# A nanobody against the helical face of a Nocardioides ANTAR domain protein

The surface covered by this nanobody was a mostly helical face of an ANTAR domain-containing protein from Nocardioides. Hydrophobic side chains lay among several arginines, flanked by a short loop and the C-terminal tail.

Target sequence: MAIINEKSAADLETVNTQLQRALDSRVVLEQAKGIVANAGEVNVRDAFVLLRHYARDHGRKLTDVAAEVVSRDLRSTTVLEHARARLS

Starting nanobody: QVQLVESGGGSVQAGGSLRLSCAASGRTFGVQVMAWFRQAPGKERENVAVIWESKVLTYYAESVKGRFTISRDNAKNTVYLQMNSLKPEDTAVYYCAAEDIDAPNGRKEDDYDYWGQGTQVTVSS

Co-folded model of the target and the binder:
């Protein structure tokens, strides 16, 4: 049975769009973790926590910070240096 | 769910050395960042040193840099603080702390989910 009324088809399109955006955000986060892990010579678990610290301390969404790391608008070295500054 | 137990505190004369240990037990898989803090009488608690799971990433407070070394044995879930060239101003209760990677409900004001009871270090002139 493949009959879908106009409203149900619009709902499915909305859900599909939302799922694609969630997947894209996860990919960007994994890319940012890889960039930070490589720059810091640490594992990806450490890189995740480094990104989380930066985002939390700056009142920003983790996915937005990750996107900036991937685009190079935020340098991975800045994220690593933030961990040092937290001791001050 | 995770317990941290410090040991190795005590009294020493200025210029001496002590080594603190902190063993984590319980559900330790999520323990990621480990740190040492200290609190002297009448002062705020301060972060002394931090070590990450990868062990090569470490940070120190300026007041202890060059004298203290943090290290970690991930197989034993234990963090250490080697304290050399001790000064009377290093006298404090030293606390072990840890951040859980899976702590979605952790405190928003700090990152450390688990704290030990502390161990006293006293440095006399």
């Amino acid at each position: 049975m493949a009959i879908i009324n106009e409203k149900s088809a619009a709902d499915l399109e909305t859900v599909n769009t939302q799922l694609q955006r969630a997947l894209d955000s996860r990919v960007v986060l994994e890319q940012a973790k890889g960039i930070v892990a490589n720059a810091g010579e640490v594992n990806v678990r450490d890189a995740f926590v480094l990104l989380r610290h930066y985002a939390r301390d700056h009142g920003r969404k983790l996915t937005d910070v990750a996107a900036e790391v991937v685009s190079r608008d935020l340098r991975s070295t800045t994220v690593l240096e933030h961990a040092r500054a937290r001791l001050s | 769910q995770v317990q941290l137990v410090e040991s190795g505190g005590g009294s020493v004369q200025a210029g001496g050395s002590l080594r603190l240990s902190c063993a984590a037990s319980g559900r330790t898989f999520g323990v990621q960042v480990m740190a040492w803090f200290r609190q002297a009488p009448g002062k705020e608690r301060e972060n002394v040193a931090v070590i990450w799971e990868s062990k090569v990433l470490t940070y120190y407070a300026e007041s202890v840099k060059g004298r203290f070394t943090i290290s970690r044995d991930n197989a034993k879930n234990t963090v250490y603080l080697q304290m050399n060239s001790l000064k009377p101003e290093d006298t404090a209760v030293y606390y072990c702390a840890a951040e859980d990677i899976d702590a979605p409900n952790g405190r928003k004001e700090d990152d450390y989910d688990y704290w030990g009871q502390g161990t006293q270090v006293t440095v006399s002139s």

All structures and binding outcomes here came from computational prediction, not measurement. Numbering is sequential along each chain, with no antibody scheme applied.

Initially, CDR1 met target R45 and D46, CDR2 stretched from target V42 to L87, and CDR3 lay along target R52, H53 and R56. Every change was in the binder, and each mutant was compared with its parent, the best design up to then.

## The central helix and the CDR loops

The way I see it, I101W+D111Q was a large loss for predicted binding. In the parent's CDR3, I101 rested against target R45, F48 and V49, while D111 formed salt bridges with target R56 and R86. The mutant could not be placed reliably. Added bulk, lost charge or both may have been responsible.

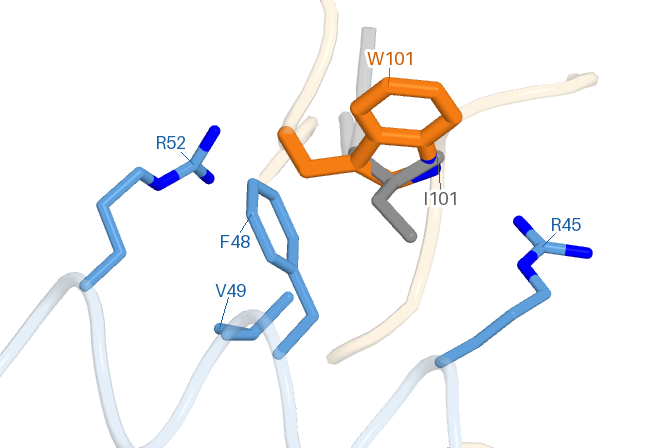
I101W beside target R45, F48, V49 and R52, with the old side chain gray, the new one orange and target residues blue. Only one of the repeated predictions is pictured each time, with dashes for its possible hydrogen bonds; the text goes by what most predictions agree on, which may be fewer bonds.

For F29G, the model gave improved binding, and this mutant became the parent. The CDR1 residue held target R45 through a backbone hydrogen bond, which glycine kept, so the ring was apparently dispensable. Binder S54 gained a hydrogen bond to target N43, while binder D111 lost one to target H53.

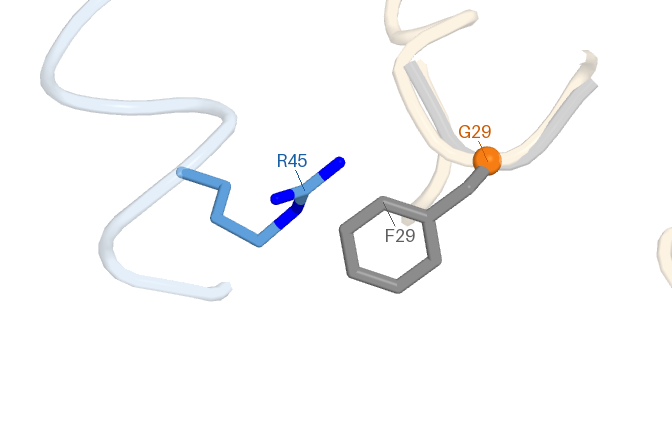
F29G beside target R45.

E53Q+I101V+D111T was predicted to engage the target far less strongly than the parent, and gave no dependable pose. It removed the acids that paired with target R45 (E53, in CDR2) and target R56 and R86 (D111), and shortened I101. Losing charge against so basic a surface was a plausible cause, though no change was isolated.

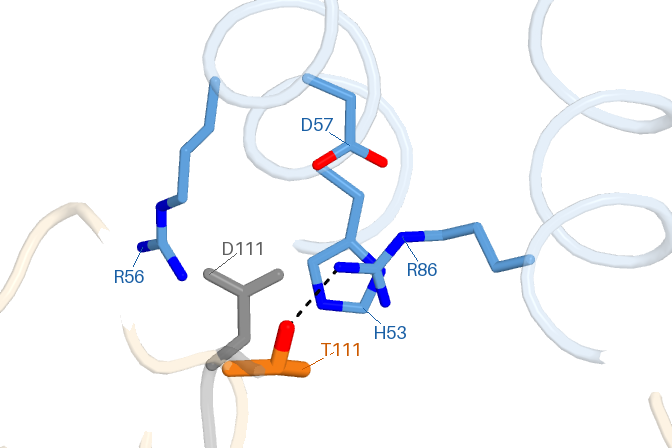
D111T with target H53, R56, D57 and R86.

With G30W+I101V+D111Y, predicted affinity declined. W30 in CDR1 found no lasting contact. V101 kept its backbone hydrogen bond to target R52 but no longer reached target R45, F48 or V49. Y111 lay against target H53, R56, D57 and R86 and added hydrogen bonds, which apparently did not offset the lost salt bridges and packing.

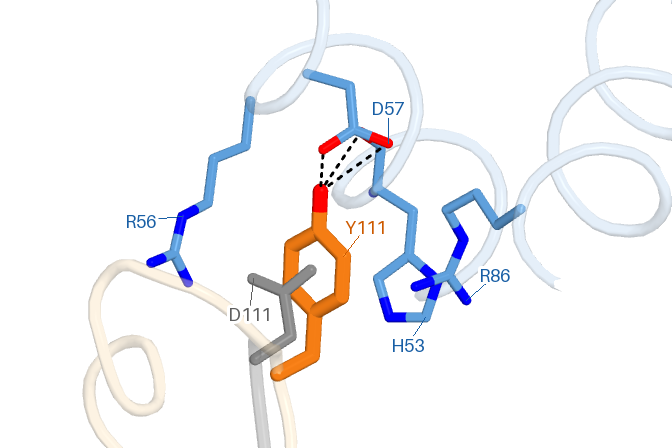
D111Y with target H53, R56, D57 and R86.

E99H likely made a much looser binder, with no trustworthy pose. In CDR3, E99 had formed salt bridges with target R52 and R56 and a hydrogen bond with target H53. Histidine, shorter and mostly neutral, presumably could not replace a carboxylate between arginines.

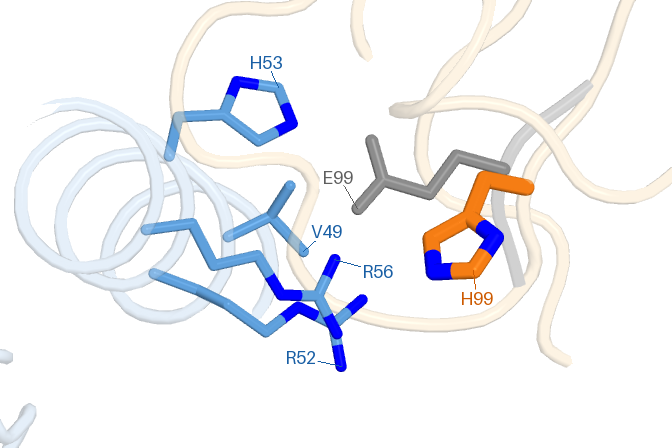
E99H laid onto the parent's pose, with target V49, R52, H53 and R56.

I read W52N as a heavy loss for modelled binding. The CDR2 tryptophan had covered target D46, V49, L50 and H53, and without it the model found no convincing complex. A small polar amide was probably too little to bury this partly hydrophobic patch.

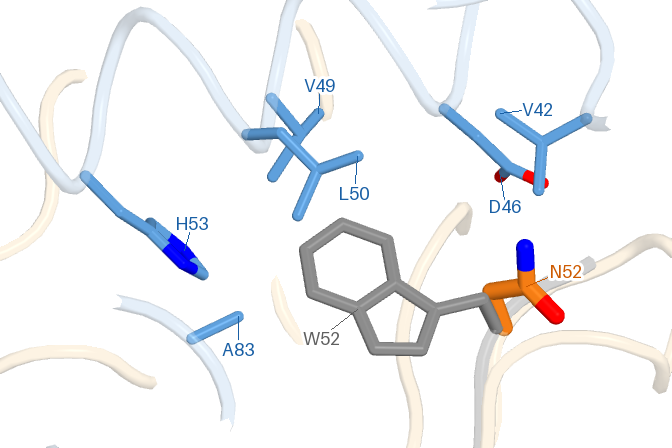
W52N laid onto the parent's pose, with target V42, D46, V49, L50, H53 and A83.

## The N-terminal end of the central helix

The prediction for Q32E+R107N was impaired binding. Q32 in CDR1 had hydrogen-bonded to target R45 and D46. Glutamate gained a salt bridge with R45 but put a negative charge beside D46, and binder E53 lost its own bridge to R45, suggesting that the acids competed. Position 107 in CDR3 made no sustained contact either way.

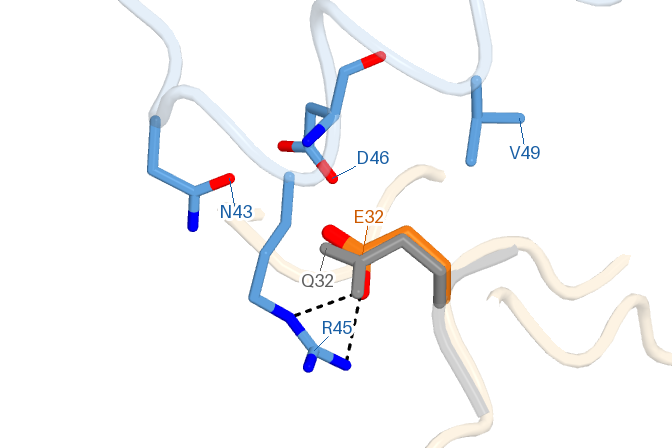
Q32E with target N43, R45, D46 and V49.

The G30D variant engaged the target far less strongly than the parent in the model. Glycine and aspartate alike only grazed target R45, so the contacts did not explain the drop.

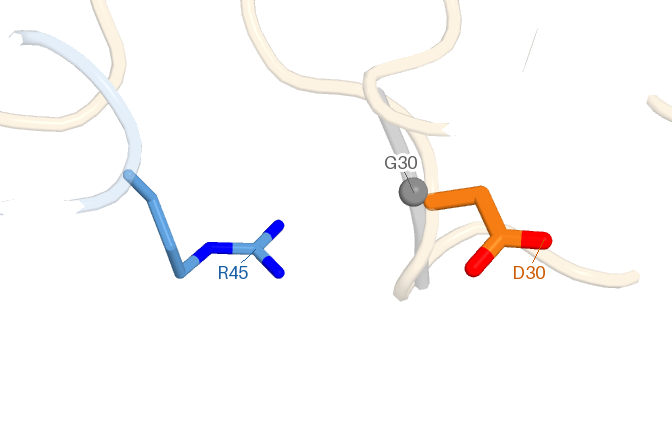
G30D beside target R45.

## The target's C-terminal segment and the central helix

For Y59N+E99T, computed affinity fell steeply, and no reliable pose emerged. Y59 in CDR2 had leaned on target A83, R84 and L87 and hydrogen-bonded to the backbone of target L80. Asparagine offered less nonpolar surface, but losing the E99 carboxylate could have been enough, as E99H suggested.

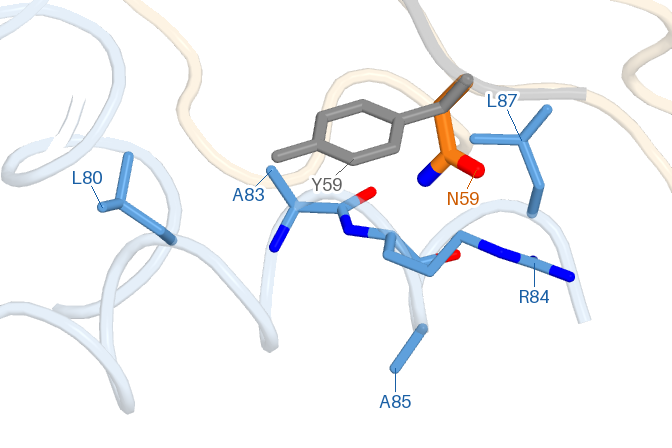
Y59N laid onto the parent's pose, with target L80, A83, R84, A85 and L87.

Q32V+Y59V likely made a tighter binder, and both changes were carried forward. V32 gave up glutamine's hydrogen bonds but nestled against target R45, D46 and V49. V59 lost the bond to target L80 yet still touched target A83, R84 and L87. Compact nonpolar contact seemed sufficient at both sites, although neither change could be credited alone.

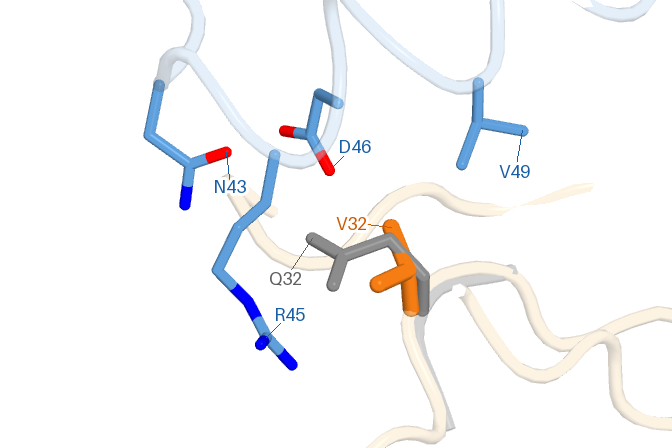
Q32V with target N43, R45, D46 and V49.

W52Y was, to my eye, a non-event for predicted binding, and the parent was retained. Tyrosine kept contact with target D46 and L50 and exchanged target A83 for H53, to which it hydrogen-bonded. Set beside W52N, this suggested that the site needed an aromatic ring, though not necessarily tryptophan's.

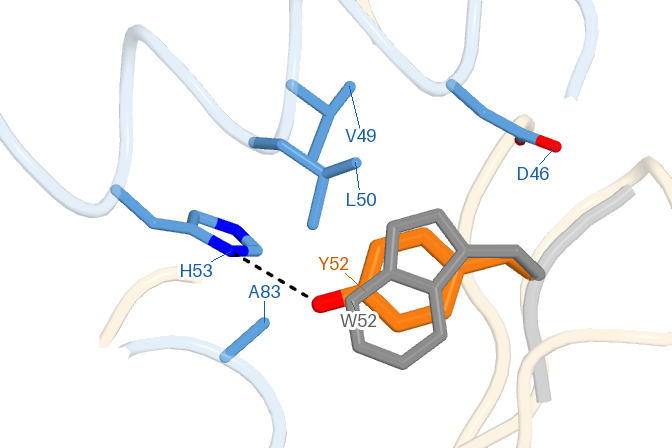
W52Y with target D46, V49, L50, H53 and A83.

Modelling G106N gave essentially unaltered binding, and it was not kept. This CDR3 glycine had only brushed target R56, and asparagine made no lasting contact, as expected of a peripheral position.

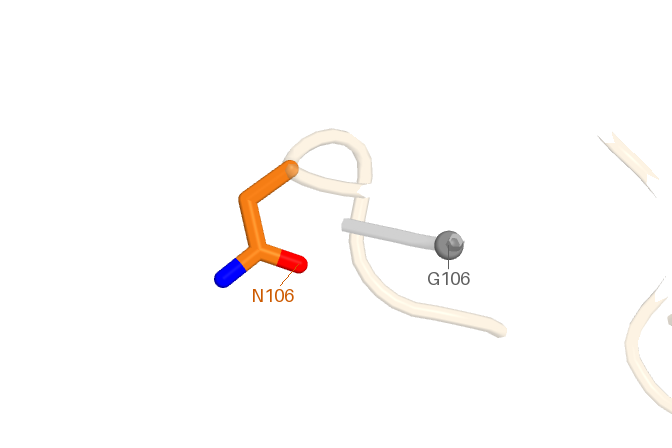
G106N, with the old binder laid onto the new pose and no target residue near enough to draw.

V33K+I101D was predicted to engage the target less strongly than the parent. In CDR1, V33 had touched target V49. Lysine instead reached target H53 and the backbone of S88, bringing its positive charge near target R86. D101 lost isoleucine's contact with target R45 and F48 and the backbone bond to R52, merely skimming them. Either charge may have been a poor substitute for nonpolar contact.

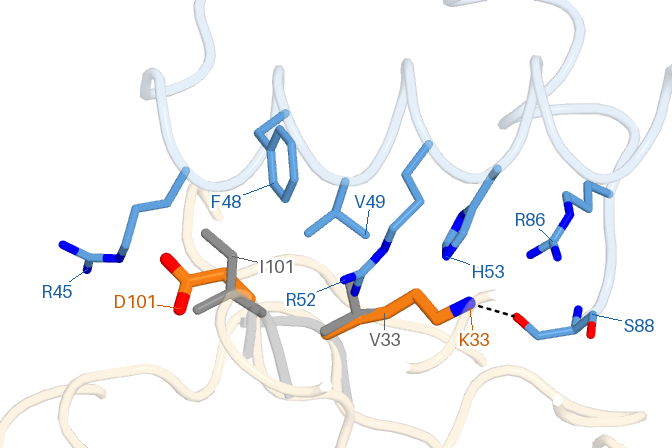
I101D and V33K with target R45, F48, V49, R52, H53, R86 and S88.

Modelled affinity dropped sharply for V50M+V59W. Both CDR2 valines had touched target L87. M50 made no stable contact, W59 only grazed target R84 and S88, and binder framework residue N47 also lost L87. The larger pair seemed to fit poorly against the tail, though tyrosine had been accommodated at 59, so size alone was an incomplete explanation.

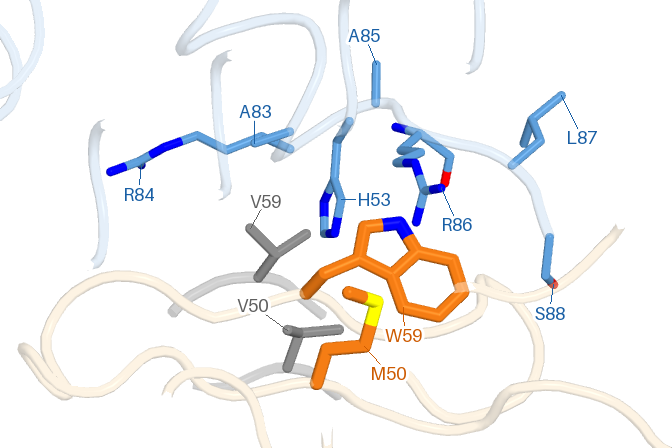
V59W and V50M with target H53, A83, R84, A85, R86, L87 and S88.

## CDR2 and the rim of CDR3

W52Y+G106N+K108G likely left the binder neither tighter nor looser, so the parent stood. Y52 again covered target D46 and L50, and N106 stayed clear. G108, replacing a lysine with no regular contact, formed a backbone hydrogen bond to target R56, as did binder D110. However, binder I101 lost its bond to target R52, and binder R107 approached that same arginine. These effects may have cancelled.

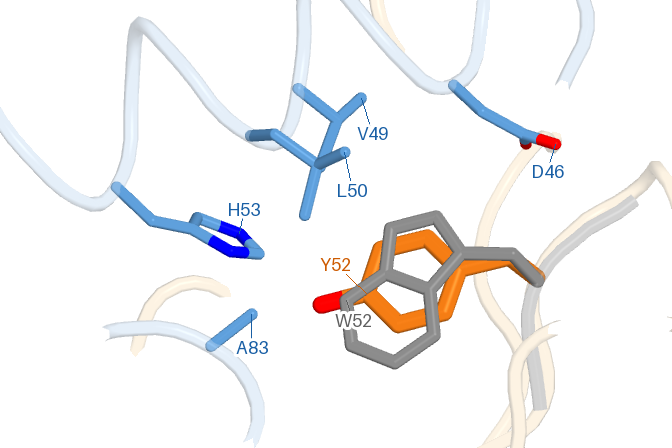
W52Y with target D46, V49, L50, H53 and A83.

I count L57I+P104R+D110Q as a gain for predicted binding, and it was kept. I57 in CDR2 retained leucine's contacts with target V42 and L50 and added target R84. In CDR3, position 104 remained off the interface, while Q110 newly brushed target R56. Binder V31 gained a backbone bond to target R45 and binder W52 regained target V49 and H53, though binder V33 and V50 lost their contacts. Better CDR2 packing was a plausible reason, but the changes were not separated.

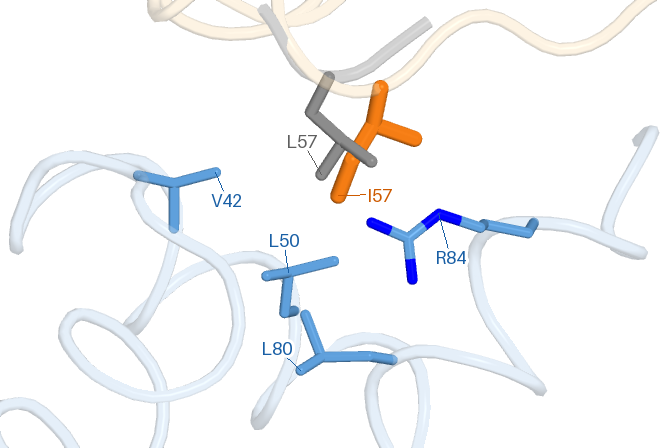
L57I with target V42, L50, L80 and R84.

## The whole interface

The best design carried F29G+Q32V+L57I+Y59V+P104R+D110Q. It had a confidently modelled interface and was predicted to bind far better than the starting nanobody.

Final nanobody: QVQLVESGGGSVQAGGSLRLSCAASGRTGGVVVMAWFRQAPGKERENVAVIWESKVITVYAESVKGRFTISRDNAKNTVYLQMNSLKPEDTAVYYCAAEDIDARNGRKEQDYDYWGQGTQVTVSS

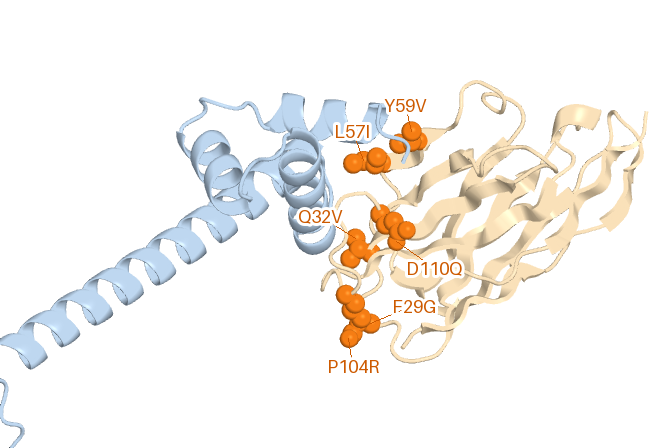
The final complex, with the target pale blue, the binder pale orange and side chains that differ from the start as orange spheres.

The predictions favored an aromatic core with acids facing the target's arginines. The clearest requirements were tryptophan or tyrosine at binder 52, over target D46 and L50, and glutamate at binder 99, by target R52 and H53. Keeping binder E53 against target R45, D111 against target R56 and R86, and I101 against target R45 and F48 also looked favorable, though these were only changed in combination.

Around that core, the predictions favored compact hydrophobic residues in the binder: valine at 32, isoleucine at 57 and valine at 59. Glycine suited binder 29, where the backbone made the contact, and was best left in place at 30. They disfavored removing the paired acids, adding an acid at binder 30 or 32, putting charges at 33 and 101 together, and enlarging both 50 and 59 against target L87.